# Fitting a minibinder to a helix-turn-helix domain

A protein surface that mixes oily side chains, charges and exposed backbone poses a chemical problem: a binder must cover the nonpolar parts while replacing any hydrogen bonds to water that it breaks. The target here is a helix-turn-helix domain protein from Gloeothece verrucosa, and the binder has 67 residues.

Target sequence: MLLPIMTKDLRFICNLKQILEEKNLNQSELHRKSGVSMTTIRNLTSGAILERIDRGSTAKLLEALDCSFDQLYKIEWLEIED

Starting binder: MSEEERREQKEILSSIWAAAWNGDLDDEELDFALRLLREILRSGAMARAAREIIAFLEEAKRERRAR

Every structure and binding outcome below is computed, and none is measured. The starting binder has no reliable predicted placement on the target. Each variant is built on the best design so far, called the working design, and compared with it. All swaps are in the binder.

## R48H and E52I

With R48H and E52I, predicted affinity improves greatly. The binder now has a defined pose, with both residues on helix 3. H48 lies against the target's R11, F12, I49 and L50 and hydrogen-bonds to the backbone of F12 and L50. I52 meets the target's F12, L50, E51 and I53. Removing charges probably suits this largely nonpolar patch, though neither swap is tested alone. This becomes the working design.

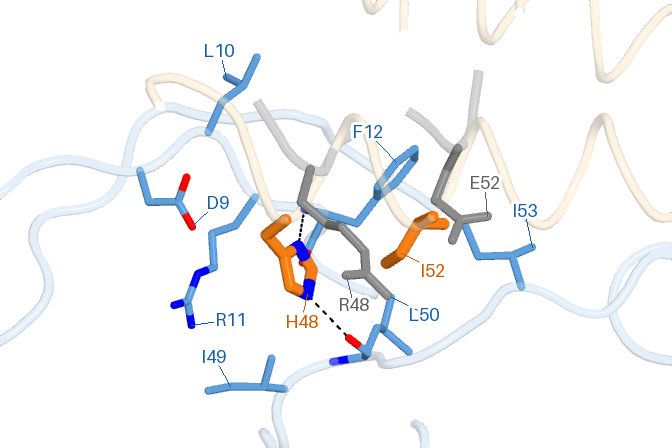
R48H and E52I near target F12, I49 and L50, with old side chains gray, new ones orange and target residues blue. The close-ups each come from a single predicted structure, whose polar contacts are dashed; a bond that most other predictions lack is treated as absent in the text.

## Q9I, W17F, W21M and N22R

The combination of Q9I, W17F, W21M and N22R seems to hurt predicted binding badly. On helix 1, W21 spans the target's R55, T58, A59, L62 and F69, whereas M21 reaches only F69. F17 trades the target's I75 for Y73, I9 keeps contact with target W77, and R22 finds no lasting partner. The smaller replacements for tryptophan are plausible causes. The working design stays.

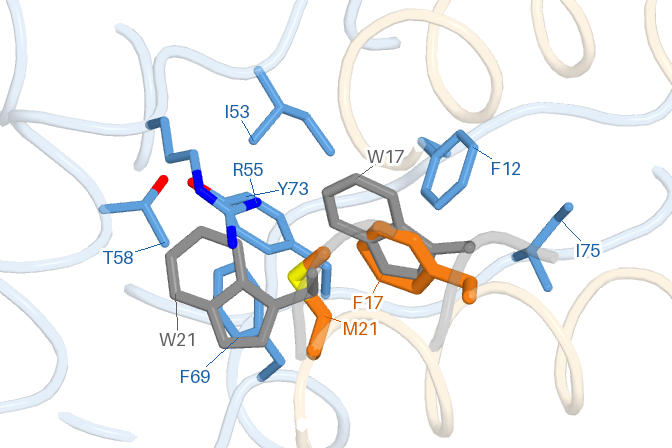
W17F and W21M near target F12, R55 and F69.

## M1I, W21L, H48K and A49N

Consider M1I, W21L, H48K and A49N, which together sharply worsen predicted binding. No dependable pose remains. The swaps disturb the W21 patch, the hydrogen bonds of H48, and A49, which sits against the target's L10 and F12. Any of these could be responsible, and none is kept.

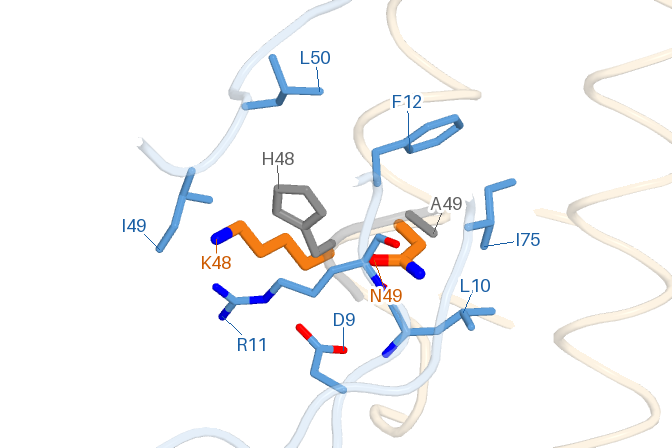
H48K and A49N, overlaid on the earlier pose, near target L10, F12 and L50.

## A45H and H48D

The A45H and H48D variant, set against the working design, is predicted to be a much weaker binder. Its placement is uncertain. Loop residue A45 has no steady contact to lose, so suspicion falls on H48D: aspartate is charged and lacks histidine's ring and hydrogen-bond donor. The pair is dropped.

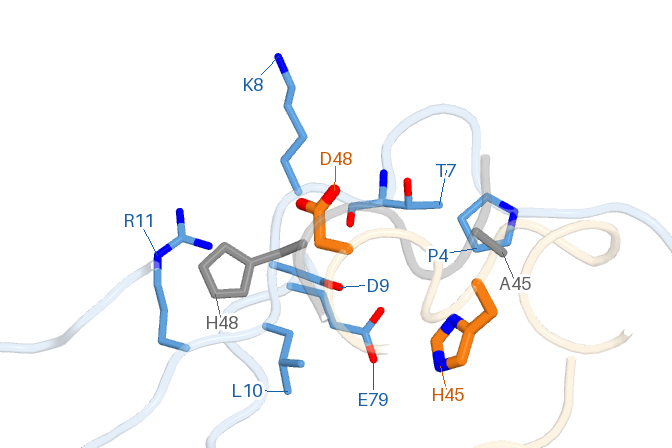
H48D and A45H near target D9, L10 and R11.

## R6L and A20E

With R6L and A20E, the binder falls far short of the working design in the model. Yet both swaps look reasonable. L6 removes a positive charge near the target's K8 while keeping contact with W77, and E20 forms a salt bridge with target R55. However, the binder's A18 leaves target F69, and backbone hydrogen bonds from W21 and A47 disappear. A local gain may cost fit elsewhere, and neither swap is kept.

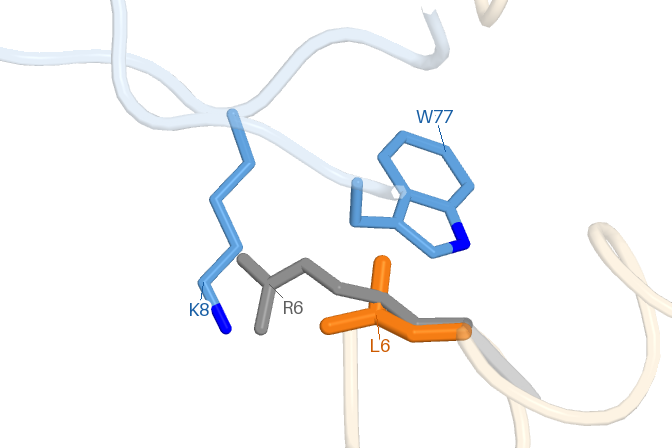
R6L beside target K8 and W77.

## A20Y, A47V, A49G and I52S

Following A20Y, A47V, A49G and I52S, the modelled complex is far less stable. The binder has no settled position. G49 and S52 remove nonpolar surface that covers the target's F12, and glycine also tends to loosen helices. The larger residues at 20 and 47 may contribute too. The working design is unchanged.

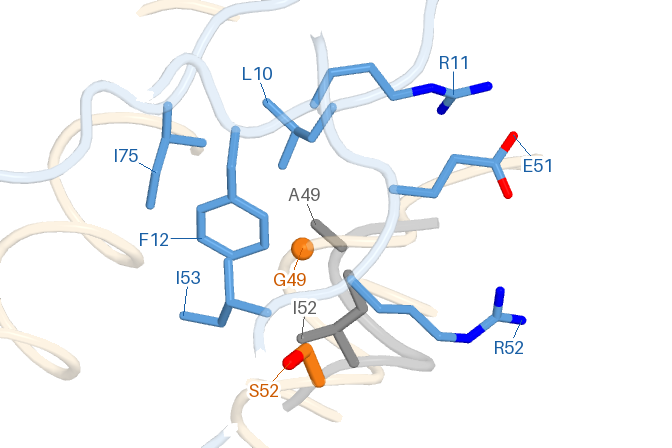
I52S and A49G near target L10, F12 and I53.

## R6I, R7K, L13Q and A47P

With R6I, R7K, L13Q and A47P, predicted affinity drops steeply. No pose can be trusted. Q13 puts a polar group where leucine touches the target's L10, and proline constrains a loop backbone that hydrogen-bonds to target D9. The arginines near target W77 change as well, so the cause is unresolved. The set is discarded.

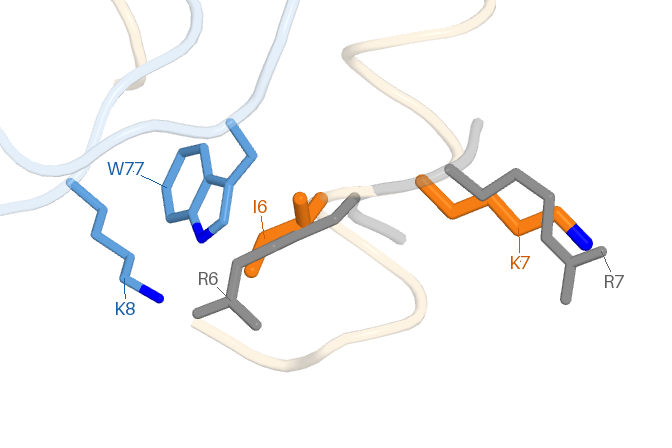
R6I and R7K beside target K8 and W77.

## A45E and A49M

The A45E and A49M change appears to do serious harm to modelled binding. Position 45 still has no stable partner. M49 keeps alanine's contacts with the target's L10 and F12 and reaches I75, but the binder's Q9, A18 and A20 lose contacts. The longer side chain may push helix 1 out of place. A45 and A49 stay.

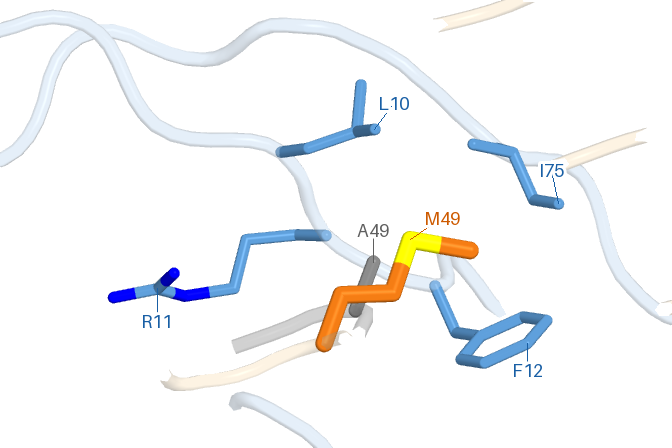
A49M among target L10, R11, F12 and I75.

## M46S

Consider M46S, which improves predicted binding. In the loop before helix 3, methionine touches the target's L10 and W77, while serine touches only L10. Elsewhere, the binder's E59 gains a salt bridge with target R52, though it also nears the like-charged D54. The local contacts do not explain the gain; a small polar residue may let the loop settle better. S46 joins the working design.

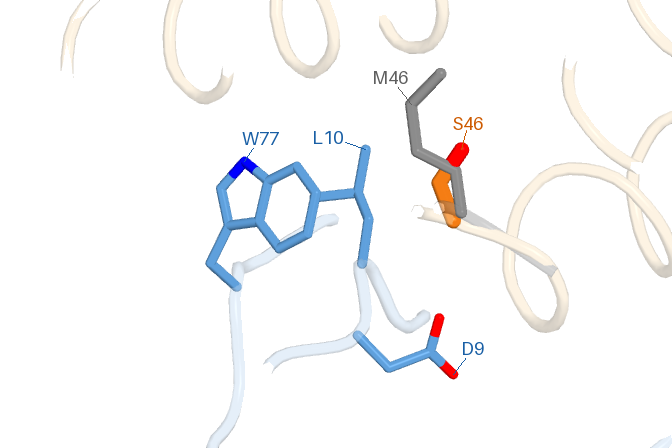
M46S near target D9, L10 and W77.

## R6Y, S14T, A49K and I53L

The variant with R6Y, S14T, A49K and I53L is expected to bind far more weakly than the working design. It cannot be placed reliably. K49 brings a long, charged side chain to alanine's spot against the target's L10 and F12, a likely mismatch, although L53 also alters a contact with F12. None is carried forward.

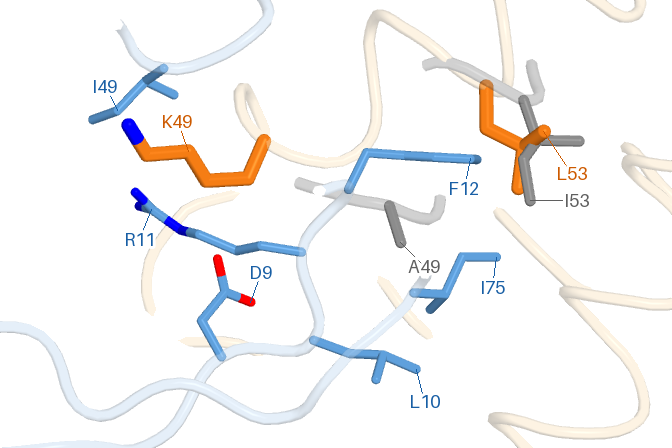
A49K and I53L, overlaid on the earlier pose, near target L10 and F12.

## W21M

Tested alone, W21M greatly underperforms the working design in the prediction. Methionine retains the target's F69 but gives up R55, T58, A59 and L62. The binder's W17 and A18 also slip off F69, and a new salt bridge from E63 to target R55 does not compensate. Tryptophan's broad, rigid ring apparently fills this helical patch and holds its neighbours in place. W21 stays.

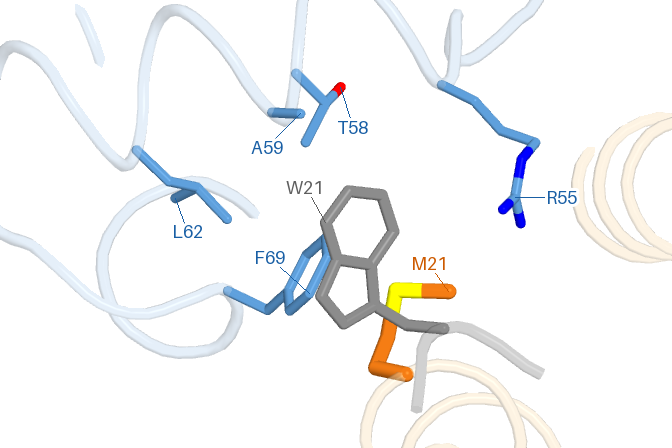
W21M against target R55, T58, A59, L62 and F69.

## L13V and F56L

Following L13V and F56L, the computed complex is much less stable. Its pose becomes uncertain. Both swaps shrink nonpolar side chains: L13 rests on the target's L10, and F56 on its I53 and R55. The pair cannot show which matters more, and it is set aside.

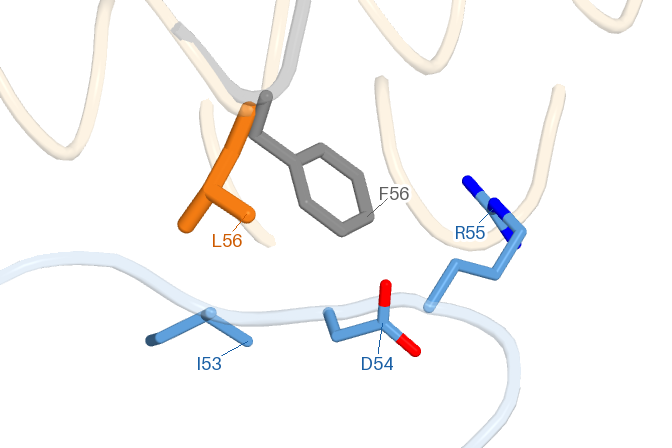
F56L, overlaid on the earlier pose, near target I53, D54 and R55.

## M1F, S14A, A47S and A49E

With M1F, S14A, A47S and A49E, expected affinity worsens markedly. No convincing pose emerges. E49 would put a charge against the target's nonpolar L10 and F12, which is probably costly, but the other swaps cloud the attribution. The working design stands.

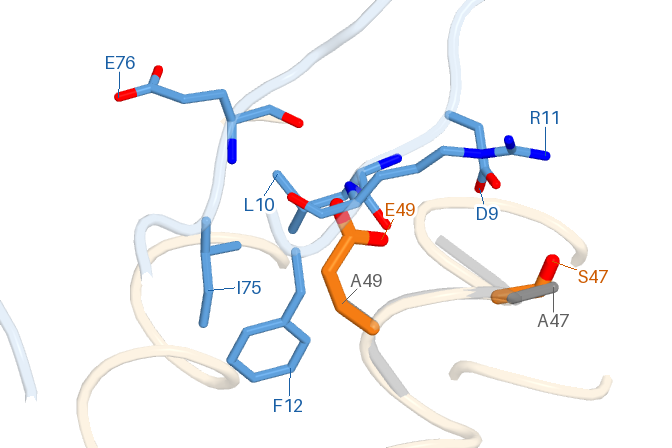
A49E and A47S, overlaid on the earlier pose, near target D9, L10 and F12.

## R7V and A47H

The R7V and A47H change seems to do little to predicted binding. Position 7 only grazes the target's W77 either way. H47 adds packing on target L10 and W77, and H48 gains backbone hydrogen bonds to D9 and L10. In exchange, H48 loses its bond to target F12, and the binder's Q9 and S46 lose packing. Position 47 appears to have room for a larger residue, but the pair is not adopted.

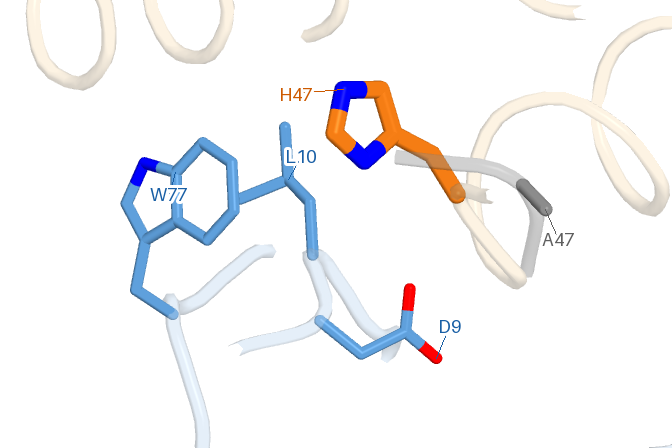
A47H near target D9, L10 and W77.

## F56L

Consider F56L alone, which strongly worsens modelled binding. On helix 3, phenylalanine lies against the target's I53 and R55, which leucine only brushes. The binder's H48 also loses its hold on target F12, and A20 its hydrogen bond to R55. The flat ring probably provides reach and a good face for arginine. This swap could account for the earlier loss with L13V, and F56 stays.

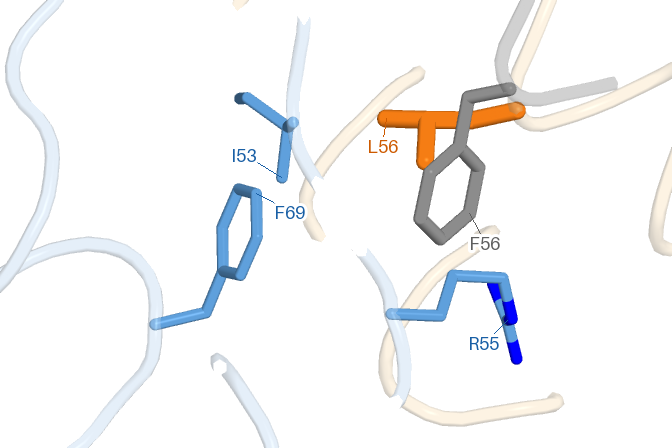
F56L near target I53, R55 and F69.

## R6K, A20P, G44A and E59R

The R6K, A20P, G44A and E59R variant is a far weaker predicted binder than the working design. It has no well-defined placement. Proline may distort helix 1 where the backbone bonds to the target's R55, and R59 reverses the charge that pairs with target R52. Neither explanation is isolated, and the swaps are dropped.

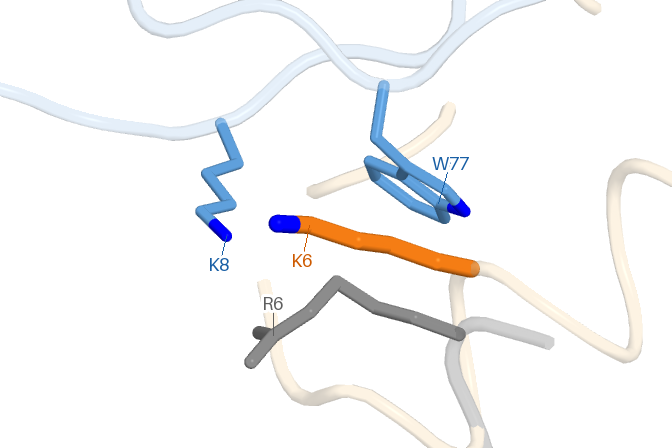
R6K, overlaid on the earlier pose, beside target K8 and W77.

## W17F

With W17F alone, the binder performs far below the working design in the model. Phenylalanine still meets the target's F12, I53 and F69 but misses I75, and the binder's H48 loses its hydrogen bond to the F12 backbone. Aromatic character alone seems insufficient, as this hollow appears to need tryptophan's full size. W17 stays.

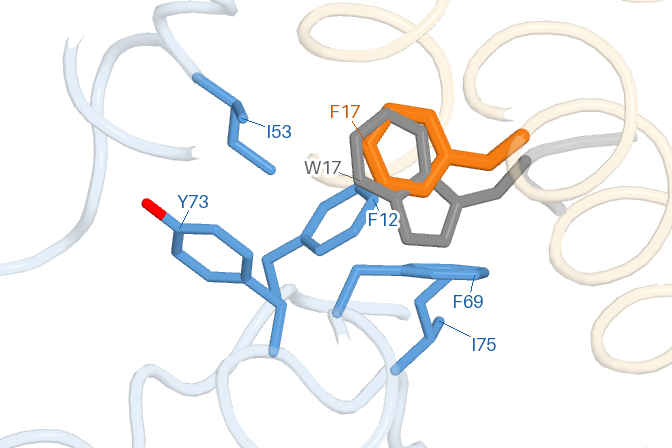
W17F among target F12, I53, F69, Y73 and I75.

## I12T, L13V, A47M and A60E

Following I12T, L13V, A47M and A60E, the predicted complex is more stable. M47 keeps the backbone hydrogen bond to the target's D9 and adds packing on L10 and W77. E60, where alanine has no steady contact, forms a salt bridge with target R55. V13 still touches target L10, and position 12 stays off the interface. The binder's S46 and H48 gain hydrogen bonds to the strand around target D9, while giving up some packing. No single swap can take the credit, and all are kept.

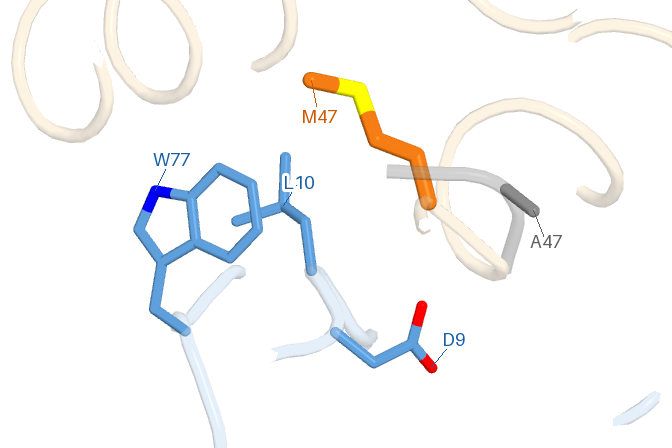
A47M near target D9, L10 and W77.

## What this target wants

The best design carries I12T, L13V, M46S, A47M, R48H, E52I and A60E. It has a confidently modelled interface and is predicted to bind far better than the start.

Final binder: MSEEERREQKETVSSIWAAAWNGDLDDEELDFALRLLREILRSGASMHAARIIIAFLEEEKRERRAR

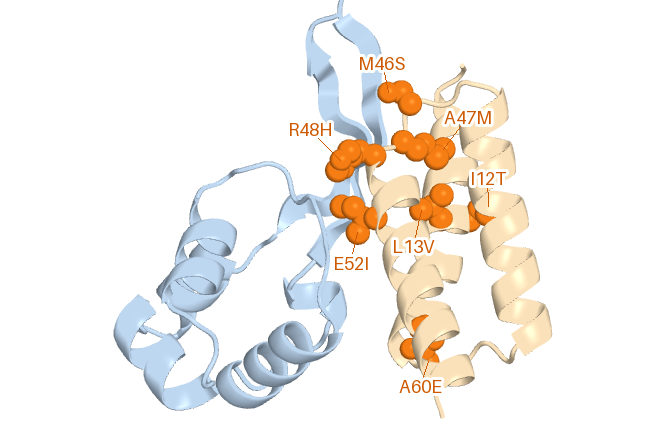
The final complex, with the target pale blue, the binder pale orange and side chains that differ from the start as orange spheres.

The predictions favor large aromatic side chains at the core of the interface. W17 covers the target's F12, I53, F69 and I75, W21 spans the helical patch from R55 to F69, and F56 meets I53 and R55. Shrinking any one of them causes a large predicted loss.

Along the target's strand from D9 to F12, the predictions favor hydrogen bonding and a close fit from binder positions 46 to 49. Serine beats methionine at 46. H48 arrives together with the nonpolar I52, which covers target F12, L50 and I53. Alanine appears best at 49, since every variant replacing it fares much worse, though always alongside other swaps.

With less certainty, the models support methionine at 47 against target L10 and W77, a nonpolar residue at 13, and glutamate at 60 facing target R55. They argue against charges at 48 and 49, prolines where the backbone bonds to the target, and adding a contact at the expense of the aromatic core's fit.